GreA is a bacterial transcription elongation factor that helps stalled RNA polymerase resume its work. The site considered here lies in its C-terminal portion, where strands, short helices and loops form a surface of mixed hydrophobic and polar character.

Target sequence: MVNDKVLLTEEGYKKLVEELKYLKEVKKKEVAERIAEARSMGDLSENSEYHAAKEEMAHVEDRIRTLENLLDNAEIIDTSSLDLDKVVVGVTVTLKDLNRGKVKKYTLVGNHEEVDIYSGKISTDSSLGKAILGKSVGDIVEFVSPSGKLMRYEIMEISLG

Starting minibinder sequence: QNDYGIKEEEIEMLKMEVTEFYGVPYGEEMLRFLKFQMDKYKDVNPRFYYLLKKLYDRVEADQ

The predicted pose of the binder on its target:
Amino acid sequence: MVNDKVLLTEEGYKKLVEELKYLKEVKKKEVAERIAEARSMGDLSENSEYHAAKEEMAHVEDRIRTLENLLDNAEIIDTSSLDLDKVVVGVTVTLKDLNRGKVKKYTLVGNHEEVDIYSGKISTDSSLGKAILGKSVGDIVEFVSPSGKLMRYEIMEISLG
Amino acid sequence: QNDYGIKEEEIEMLKMEVTEFYGVPYGEEMLRFLKFQMDKYKDVNPRFYYLLKKLYDRVEADQ
Repeated sequence: MVNDKVLLTEEGYKKLVEELKYLKEVKKKEVAERIAEARSMGDLSENSEYHAAKEEMAHVEDRIRTLENLLDNAEIIDTSSLDLDKVVVGVTVTLKDLNRGKVKKYTLVGNHEEVDIYSGKISTDSSLGKAILGKSVGDIVEFVSPSGKLMRYEIMEISLG
Repeated sequence: QNDYGIKEEEIEMLKMEVTEFYGVPYGEEMLRFLKFQMDKYKDVNPRFYYLLKKLYDRVEADQ
């Protein structure tokens, strides 16, 4: 079996531990209370709140299991030793869109559970992530987006965060 | 009530970001991706959650 370790930054690891703790100690109890309240209200086969709460409990328990497995296989990247000469998992890359001139920052993650639109975390498996992995400042990367557009970027900077 | 002041242009920008930078095609794949993102923010960032939900609902209605 190949190494199934999940590469996380220290910050990423901490956030997932906090999410797991919240789910187990707070969210699961809240949803269990919703199930109990809905059950007391009558015919369960027609009770939309009961069915919604049961579905949410299933999602919560599935998320807990996923996080437990992920954290059990986690390997924390030592970011103090990262080589910023090339794009690797854990670095933030500043990209210039050569078609439009706009600049965007993305942090490259090796685990789809860390993908996060709000903070700009993009996986090595994405079209953009595949194109920039292993590249250096000054490199021009090109790829075809799912919509069929040719995307062209220049790597302007590699940083930590 | 108020959808946290979310404007149409924000929804279109989110759609473009997801398709072009995250590489997620419009359709069922986008629904799964958006649901995954929504699950992260439901109790943490209501405004961002509702922005994701607006796009989700639009994609779902188009299916």

The 63-residue binder meets GreA with three helices. On the first, Phe21 and Tyr22 sit against a target patch that includes Tyr106, Ile122 and Tyr153, while Glu17 and Glu20 make polar contacts nearby. The second and third helices mainly face the target loop from Val115 to Tyr118.

All structures and binding effects described here are computed, and none has been checked by experiment. Each step mutates the incumbent, meaning the best design so far, and is compared with it.

The first step pairs M13E with M16R on the binder's first helix, and predicted binding improves. Met13 has no consistent partner, whereas Glu13 forms a salt bridge with target Lys104. Met16 only grazes target Arg100, and Arg16 makes no lasting contact. Binder Glu17 and Glu20 also gain packing against target Tyr106 and Ser145, respectively. Placing an acid near a lysine is a plausible source of the gain, but the two mutations are not tested separately. Both are carried forward.

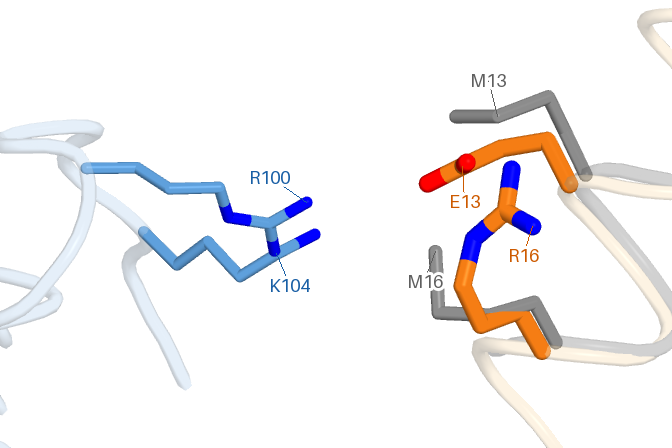
M13E and M16R near target Arg100 and Lys104, with old side chains in gray, new ones in orange and target residues in blue. Dashes in these pictures mark polar contacts in a single prediction; a bond that most other predictions lack is treated as absent in the text.

With L52F, on the third helix, computed binding goes down sharply. Leu52 brushes target Ile117, and the larger phenylalanine rests more fully against it, but binder Tyr41 loses its packing with target Asp116. The ring may crowd its neighbors, although these modest contact changes hardly explain so large a loss. Leu52 stays.

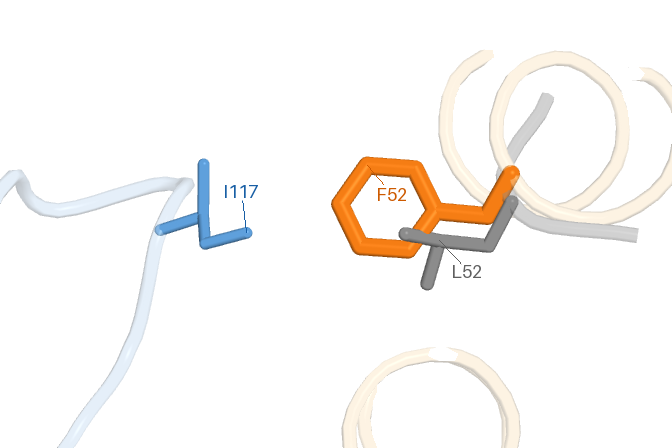
L52F beside target Ile117.

K40M, on the second helix, is predicted to weaken binding greatly. Lys40 donates hydrogen bonds to the backbone of target Glu113 and Val115. Methionine has a similar reach but no amino group, and it lies against target Tyr118 instead. The whole binder shifts, gaining hydrogen bonds to target Ser126 and Ser127 while its Glu13 and Glu17 lose their salt bridges to target Lys104. This suggests that the lysine helps hold the binder in register, and the incumbent keeps it.

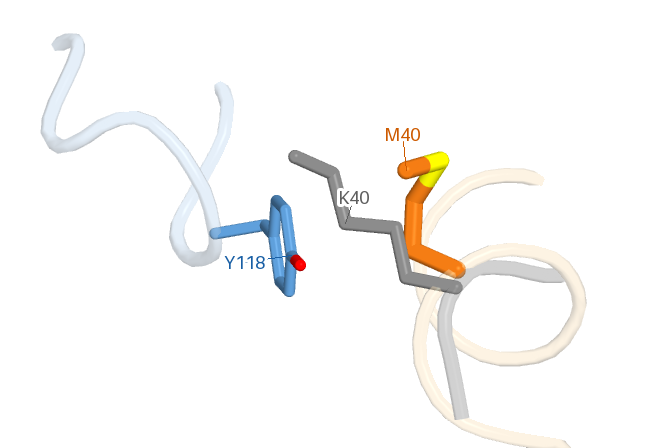
K40M and target Tyr118, with the old binder laid onto the new pose.

G23N changes the loop after the first helix and makes the design less likely to bind, by the model. Gly23 has only glancing contact with target Pro146. Asparagine packs against that proline and hydrogen-bonds to target Ser127. Elsewhere, however, binder Glu13 loses its salt bridge to target Lys104, and binder Glu17 its packing against target Tyr106. The local gains apparently come at the expense of the helix's fit, and the mutation is dropped.

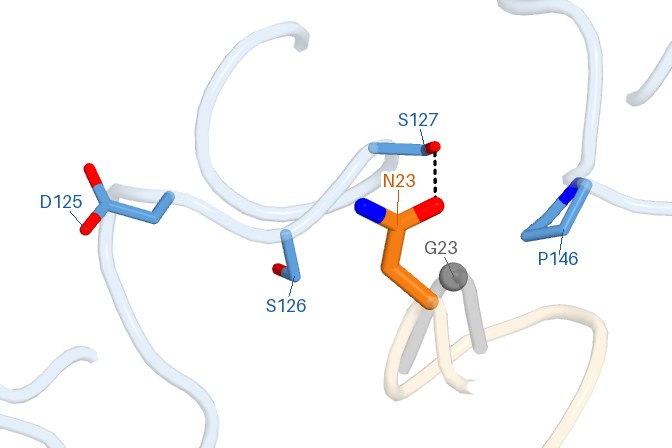
G23N among target Asp125, Ser126, Ser127 and Pro146.

At the same position, G23M reduces predicted binding. Methionine reaches beyond glycine's light contact to lie across target Ser127, Ser145 and Pro146. Meanwhile binder Glu20 loses its hydrogen bonds to target Ser145 and Ser147, binder Glu17 again loses packing with target Tyr106, and binder Arg16 approaches the like charge of target Lys102. Since a polar and a nonpolar replacement both do worse, the loop may depend on glycine's small size or backbone freedom. Gly23 remains.

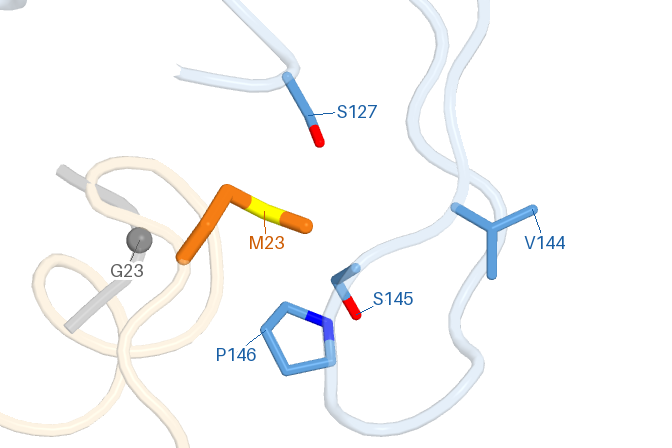
G23M with target Ser127, Val144, Ser145 and Pro146.

Next comes F33W on the second helix, a large predicted loss. Phe33 sits against target Val115 and Ile117. With tryptophan there, the binder cannot be placed reliably on the target, so there are no new contacts to interpret. The double ring may be too bulky for the space, though that is only a guess. The incumbent stands.

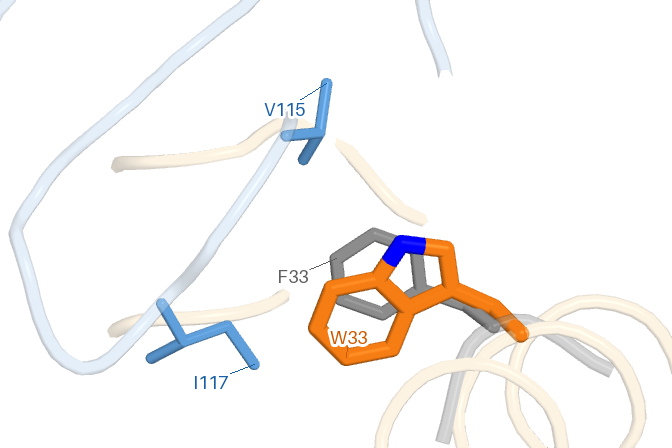
F33W near target Val115 and Ile117, with the variant laid onto the earlier design's pose.

Q37M, one turn along that helix, is predicted to strengthen binding. Gln37 hydrogen-bonds to the backbone of target Val115 and Ile117 and also packs against Ile117. Methionine gives up those bonds and nestles against both Asp116 and Ile117, while binder Tyr22 gains contact with target Lys121. An amide must shed water to form hydrogen bonds at an interface, so a flexible nonpolar chain of similar size may be the better bargain here. Met37 joins the incumbent.

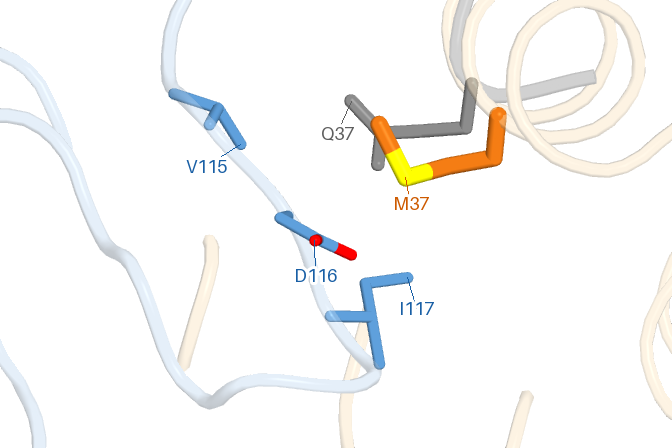
Q37M facing target Val115, Asp116 and Ile117.

M37G follows, and computed binding falls steeply. Methionine's packing against target Asp116 and Ile117 disappears, and glycine offers no stable contact in return. Binder Tyr22 also loses its contact with target Lys121, and binder Lys40 its hydrogen bond to target Glu113. Removing the side chain probably leaves a gap, and glycine may loosen the helix as well. Met37 is retained.

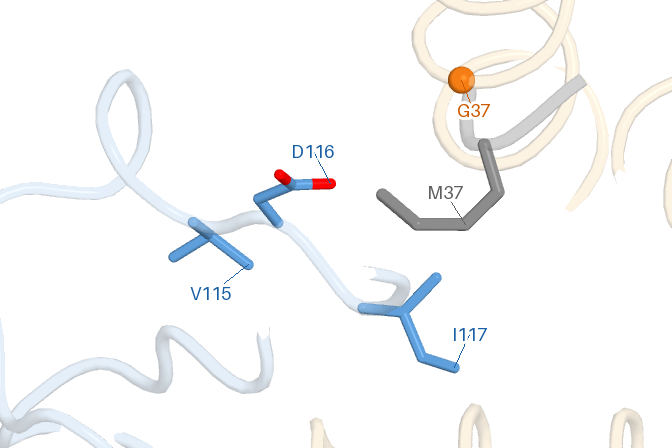
M37G beside target Val115, Asp116 and Ile117.

Combining T19I on the first helix with K40M on the second leaves the design far less likely to bind, by the model. In the incumbent, Thr19 skims target Pro146 and Ser147, and Lys40 bonds to the backbone of target Glu113 and Val115. The variant has no dependable bound arrangement to compare. K40M is the likelier cause, given its effect alone on an earlier incumbent, but this step cannot separate the two. Neither is kept.

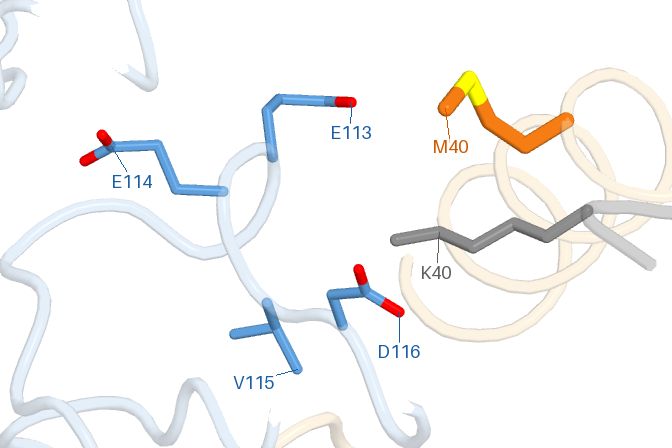
K40M with target Glu113, Glu114, Val115 and Asp116.

With F21L, near the end of the first helix, computed binding goes up. Phe21 contacts target Lys104, Tyr106, Met151 and Tyr153. Leucine keeps both tyrosines and adds target Leu128, and its backbone now hydrogen-bonds to the backbone of target Ser127 and Leu128. The smaller side chain seems to let the two main chains approach closely enough to pair. Binder Glu13 also gains a salt bridge to target Arg100, while binder Tyr22 gives up its packing against target Tyr106. Leu21 is carried forward.

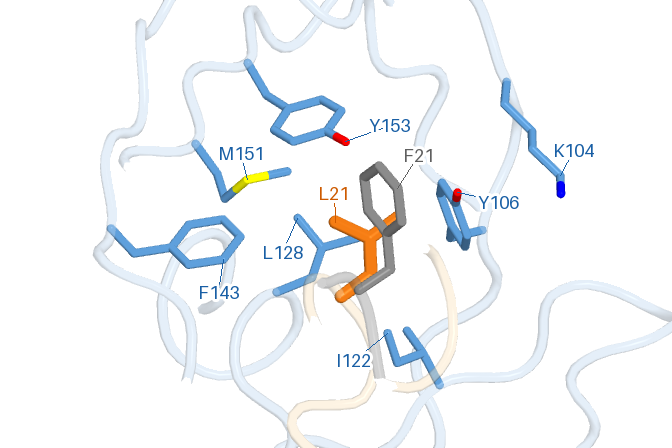
F21L surrounded by target residues including Tyr106, Leu128, Met151 and Tyr153.

Y22H on the first helix and F33M on the second together bring a predicted loss. Tyr22 spans target Val115, Ile117, Lys121 and Ile122 and hydrogen-bonds to the Lys121 backbone, whereas histidine retains only Ile122. At binder position 33, methionine touches target Ile117 in place of Val115. Binder Arg16 gains a salt bridge to target Asp97, but binder Lys40 loses its bond to target Glu113. The shrunken footprint at position 22 is a reasonable explanation, though either mutation could contribute. Both are set aside.

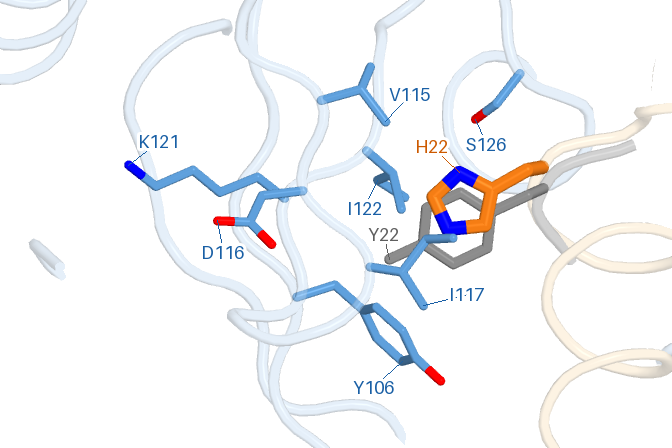
Y22H amid target residues including Val115, Ile117, Lys121 and Ile122.

Y22S and F33L alter the same two positions, and predicted binding is greatly reduced. Leu33 preserves the contact with target Val115, but Ser22 keeps none of tyrosine's packing and makes only a backbone hydrogen bond to target Ser123. The binder slides into a different position, with its Leu21 now against target Ile117 and Ile122 and its Leu14 off Ile117. It may be rearranging to fill the space left by two aromatic rings. The incumbent keeps both rings.

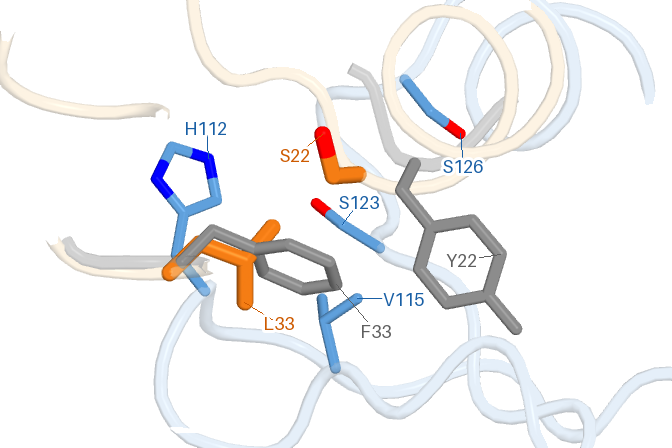
Y22S and F33L near target His112, Val115, Ser123 and Ser126, with the old binder laid onto the new pose.

V18I, on the first helix, leaves predicted binding essentially unchanged. Valine scarcely reaches target Ile117, and isoleucine's extra carbon closes the distance. Binder Phe33 also gains contact with Ile117, while binder Phe48 loses it. Packing around this already well-covered target residue appears simply to be redistributed, so Val18 stays.

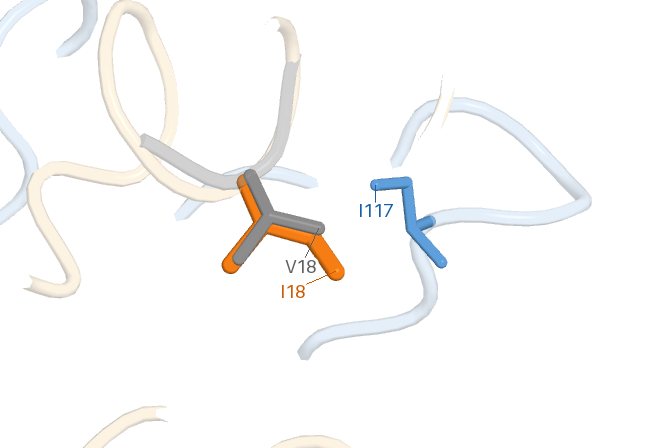
V18I next to target Ile117.

When T19I on the first helix is paired with F48N on the third, computed binding holds about level. Ile19, like threonine, only skirts the target loop around Pro146. Phe48 lies against target Ile117 and Tyr118, while Asn48 keeps just Tyr118 and adds a backbone hydrogen bond to it. Binder Leu51 and Leu52 also close in on that tyrosine, but binder Asn45 loses its hydrogen bond to it, and binder Lys40 loses one to target Val115. The gains and losses seem to cancel, and neither mutation is adopted.

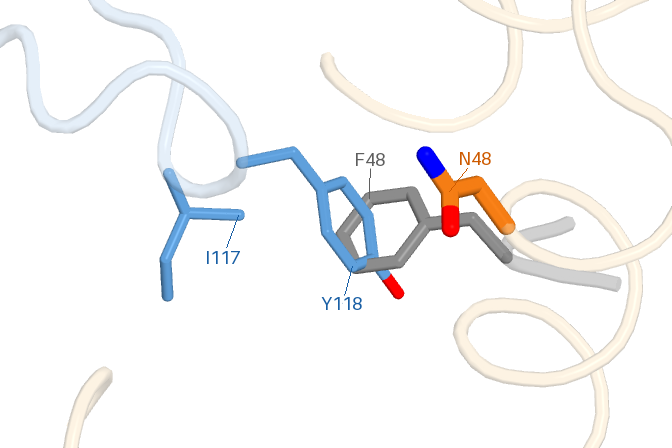
F48N beside target Ile117 and Tyr118.

V18L and E20M, both on the first helix, are predicted to weaken binding. Leu18 makes fuller contact with target Ile117 than valine does. Met20 preserves glutamate's packing against target Ser145 and Met151 but loses the hydrogen bonds to Ser145 and Ser147. Binder Glu17, Tyr22 and Lys40 also lose hydrogen bonds, although Lys40 gains a salt bridge to target Asp116. Added hydrophobic contact apparently cannot make up for the lost polar network, but the cost cannot be assigned to one mutation. The incumbent is unchanged.

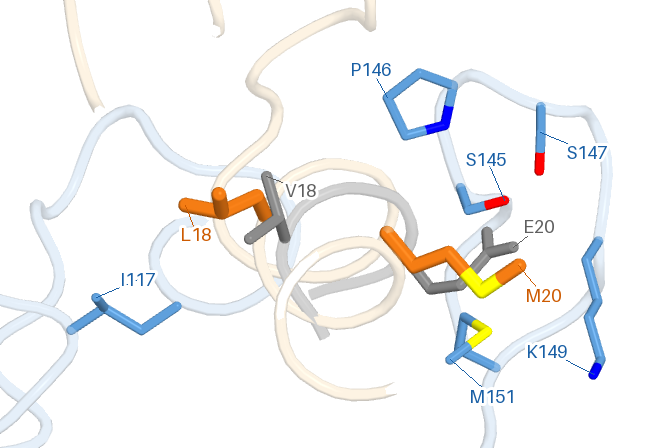
V18L and E20M with target residues including Ile117, Ser145, Ser147 and Met151.

E13Q with E20T, on the same helix, gives a large predicted loss. Glu13 forms a salt bridge with target Arg100, whereas neutral glutamine finds no regular partner. Thr20 still touches target Ser145 and Met151 but lacks glutamate's hydrogen bonds to Ser145 and Ser147, perhaps because it is too short. Removing two negative charges beside a lysine- and arginine-rich surface probably matters too, though each mutation's share is unknown. Both glutamates stay.

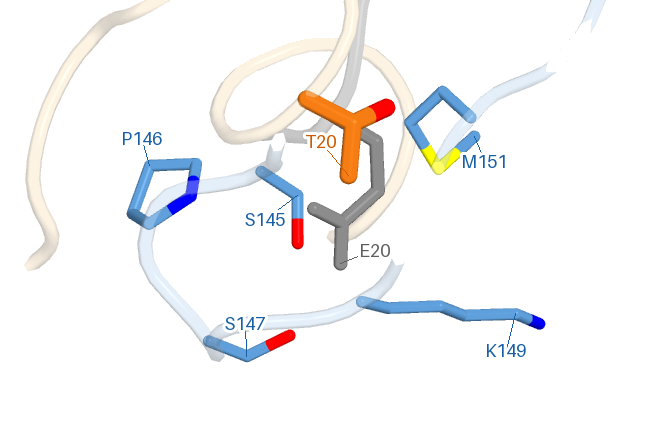
E20T near target Ser145, Pro146, Ser147, Lys149 and Met151.

The best design overall carries M13E, M16R, F21L and Q37M. By the model, it is far more likely to bind than the starting design, and its interface is predicted with confidence.

Final sequence: QNDYGIKEEEIEELKREVTELYGVPYGEEMLRFLKFMMDKYKDVNPRFYYLLKKLYDRVEADQ

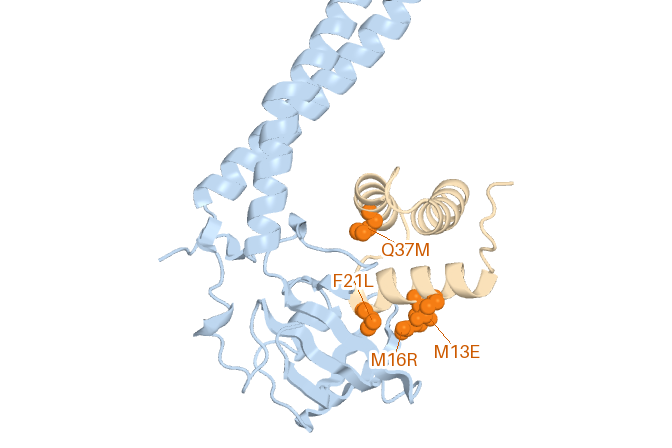
The whole final complex, with GreA in pale blue, the binder in pale orange and the side chains changed by M13E, M16R, F21L and Q37M as orange spheres.

For this face of GreA, the predictions favor a hydrophobic center built from carefully sized side chains. Binder position 21 does better with leucine than phenylalanine beside target Tyr106, Leu128 and Tyr153. Position 37 prefers methionine to glutamine or glycine against target Asp116 and Ile117. Binder Tyr22 and Phe33 are best kept as a pair, while Leu14, Tyr41 and Phe48 complete the cover over the target's Val115 to Tyr118 loop.

Around that center, the predictions favor specific polar contacts: a lysine at binder position 40 for the target backbone, glutamates at 13 and 17 for target Arg100 and Lys104, and a glutamate at 20 for target Ser145 and Ser147. The case for 13 and 20 comes from paired mutations, and that for 17 from contacts alone. Binder positions 18, 19 and 48 tolerate some change without benefit. The changes to avoid are the bulkier replacements tried at Gly23, Phe33 and Leu52, shrinking positions 22 and 33 together, and giving up the polar groups at 20 and 40, even when the replacement still packs against the target.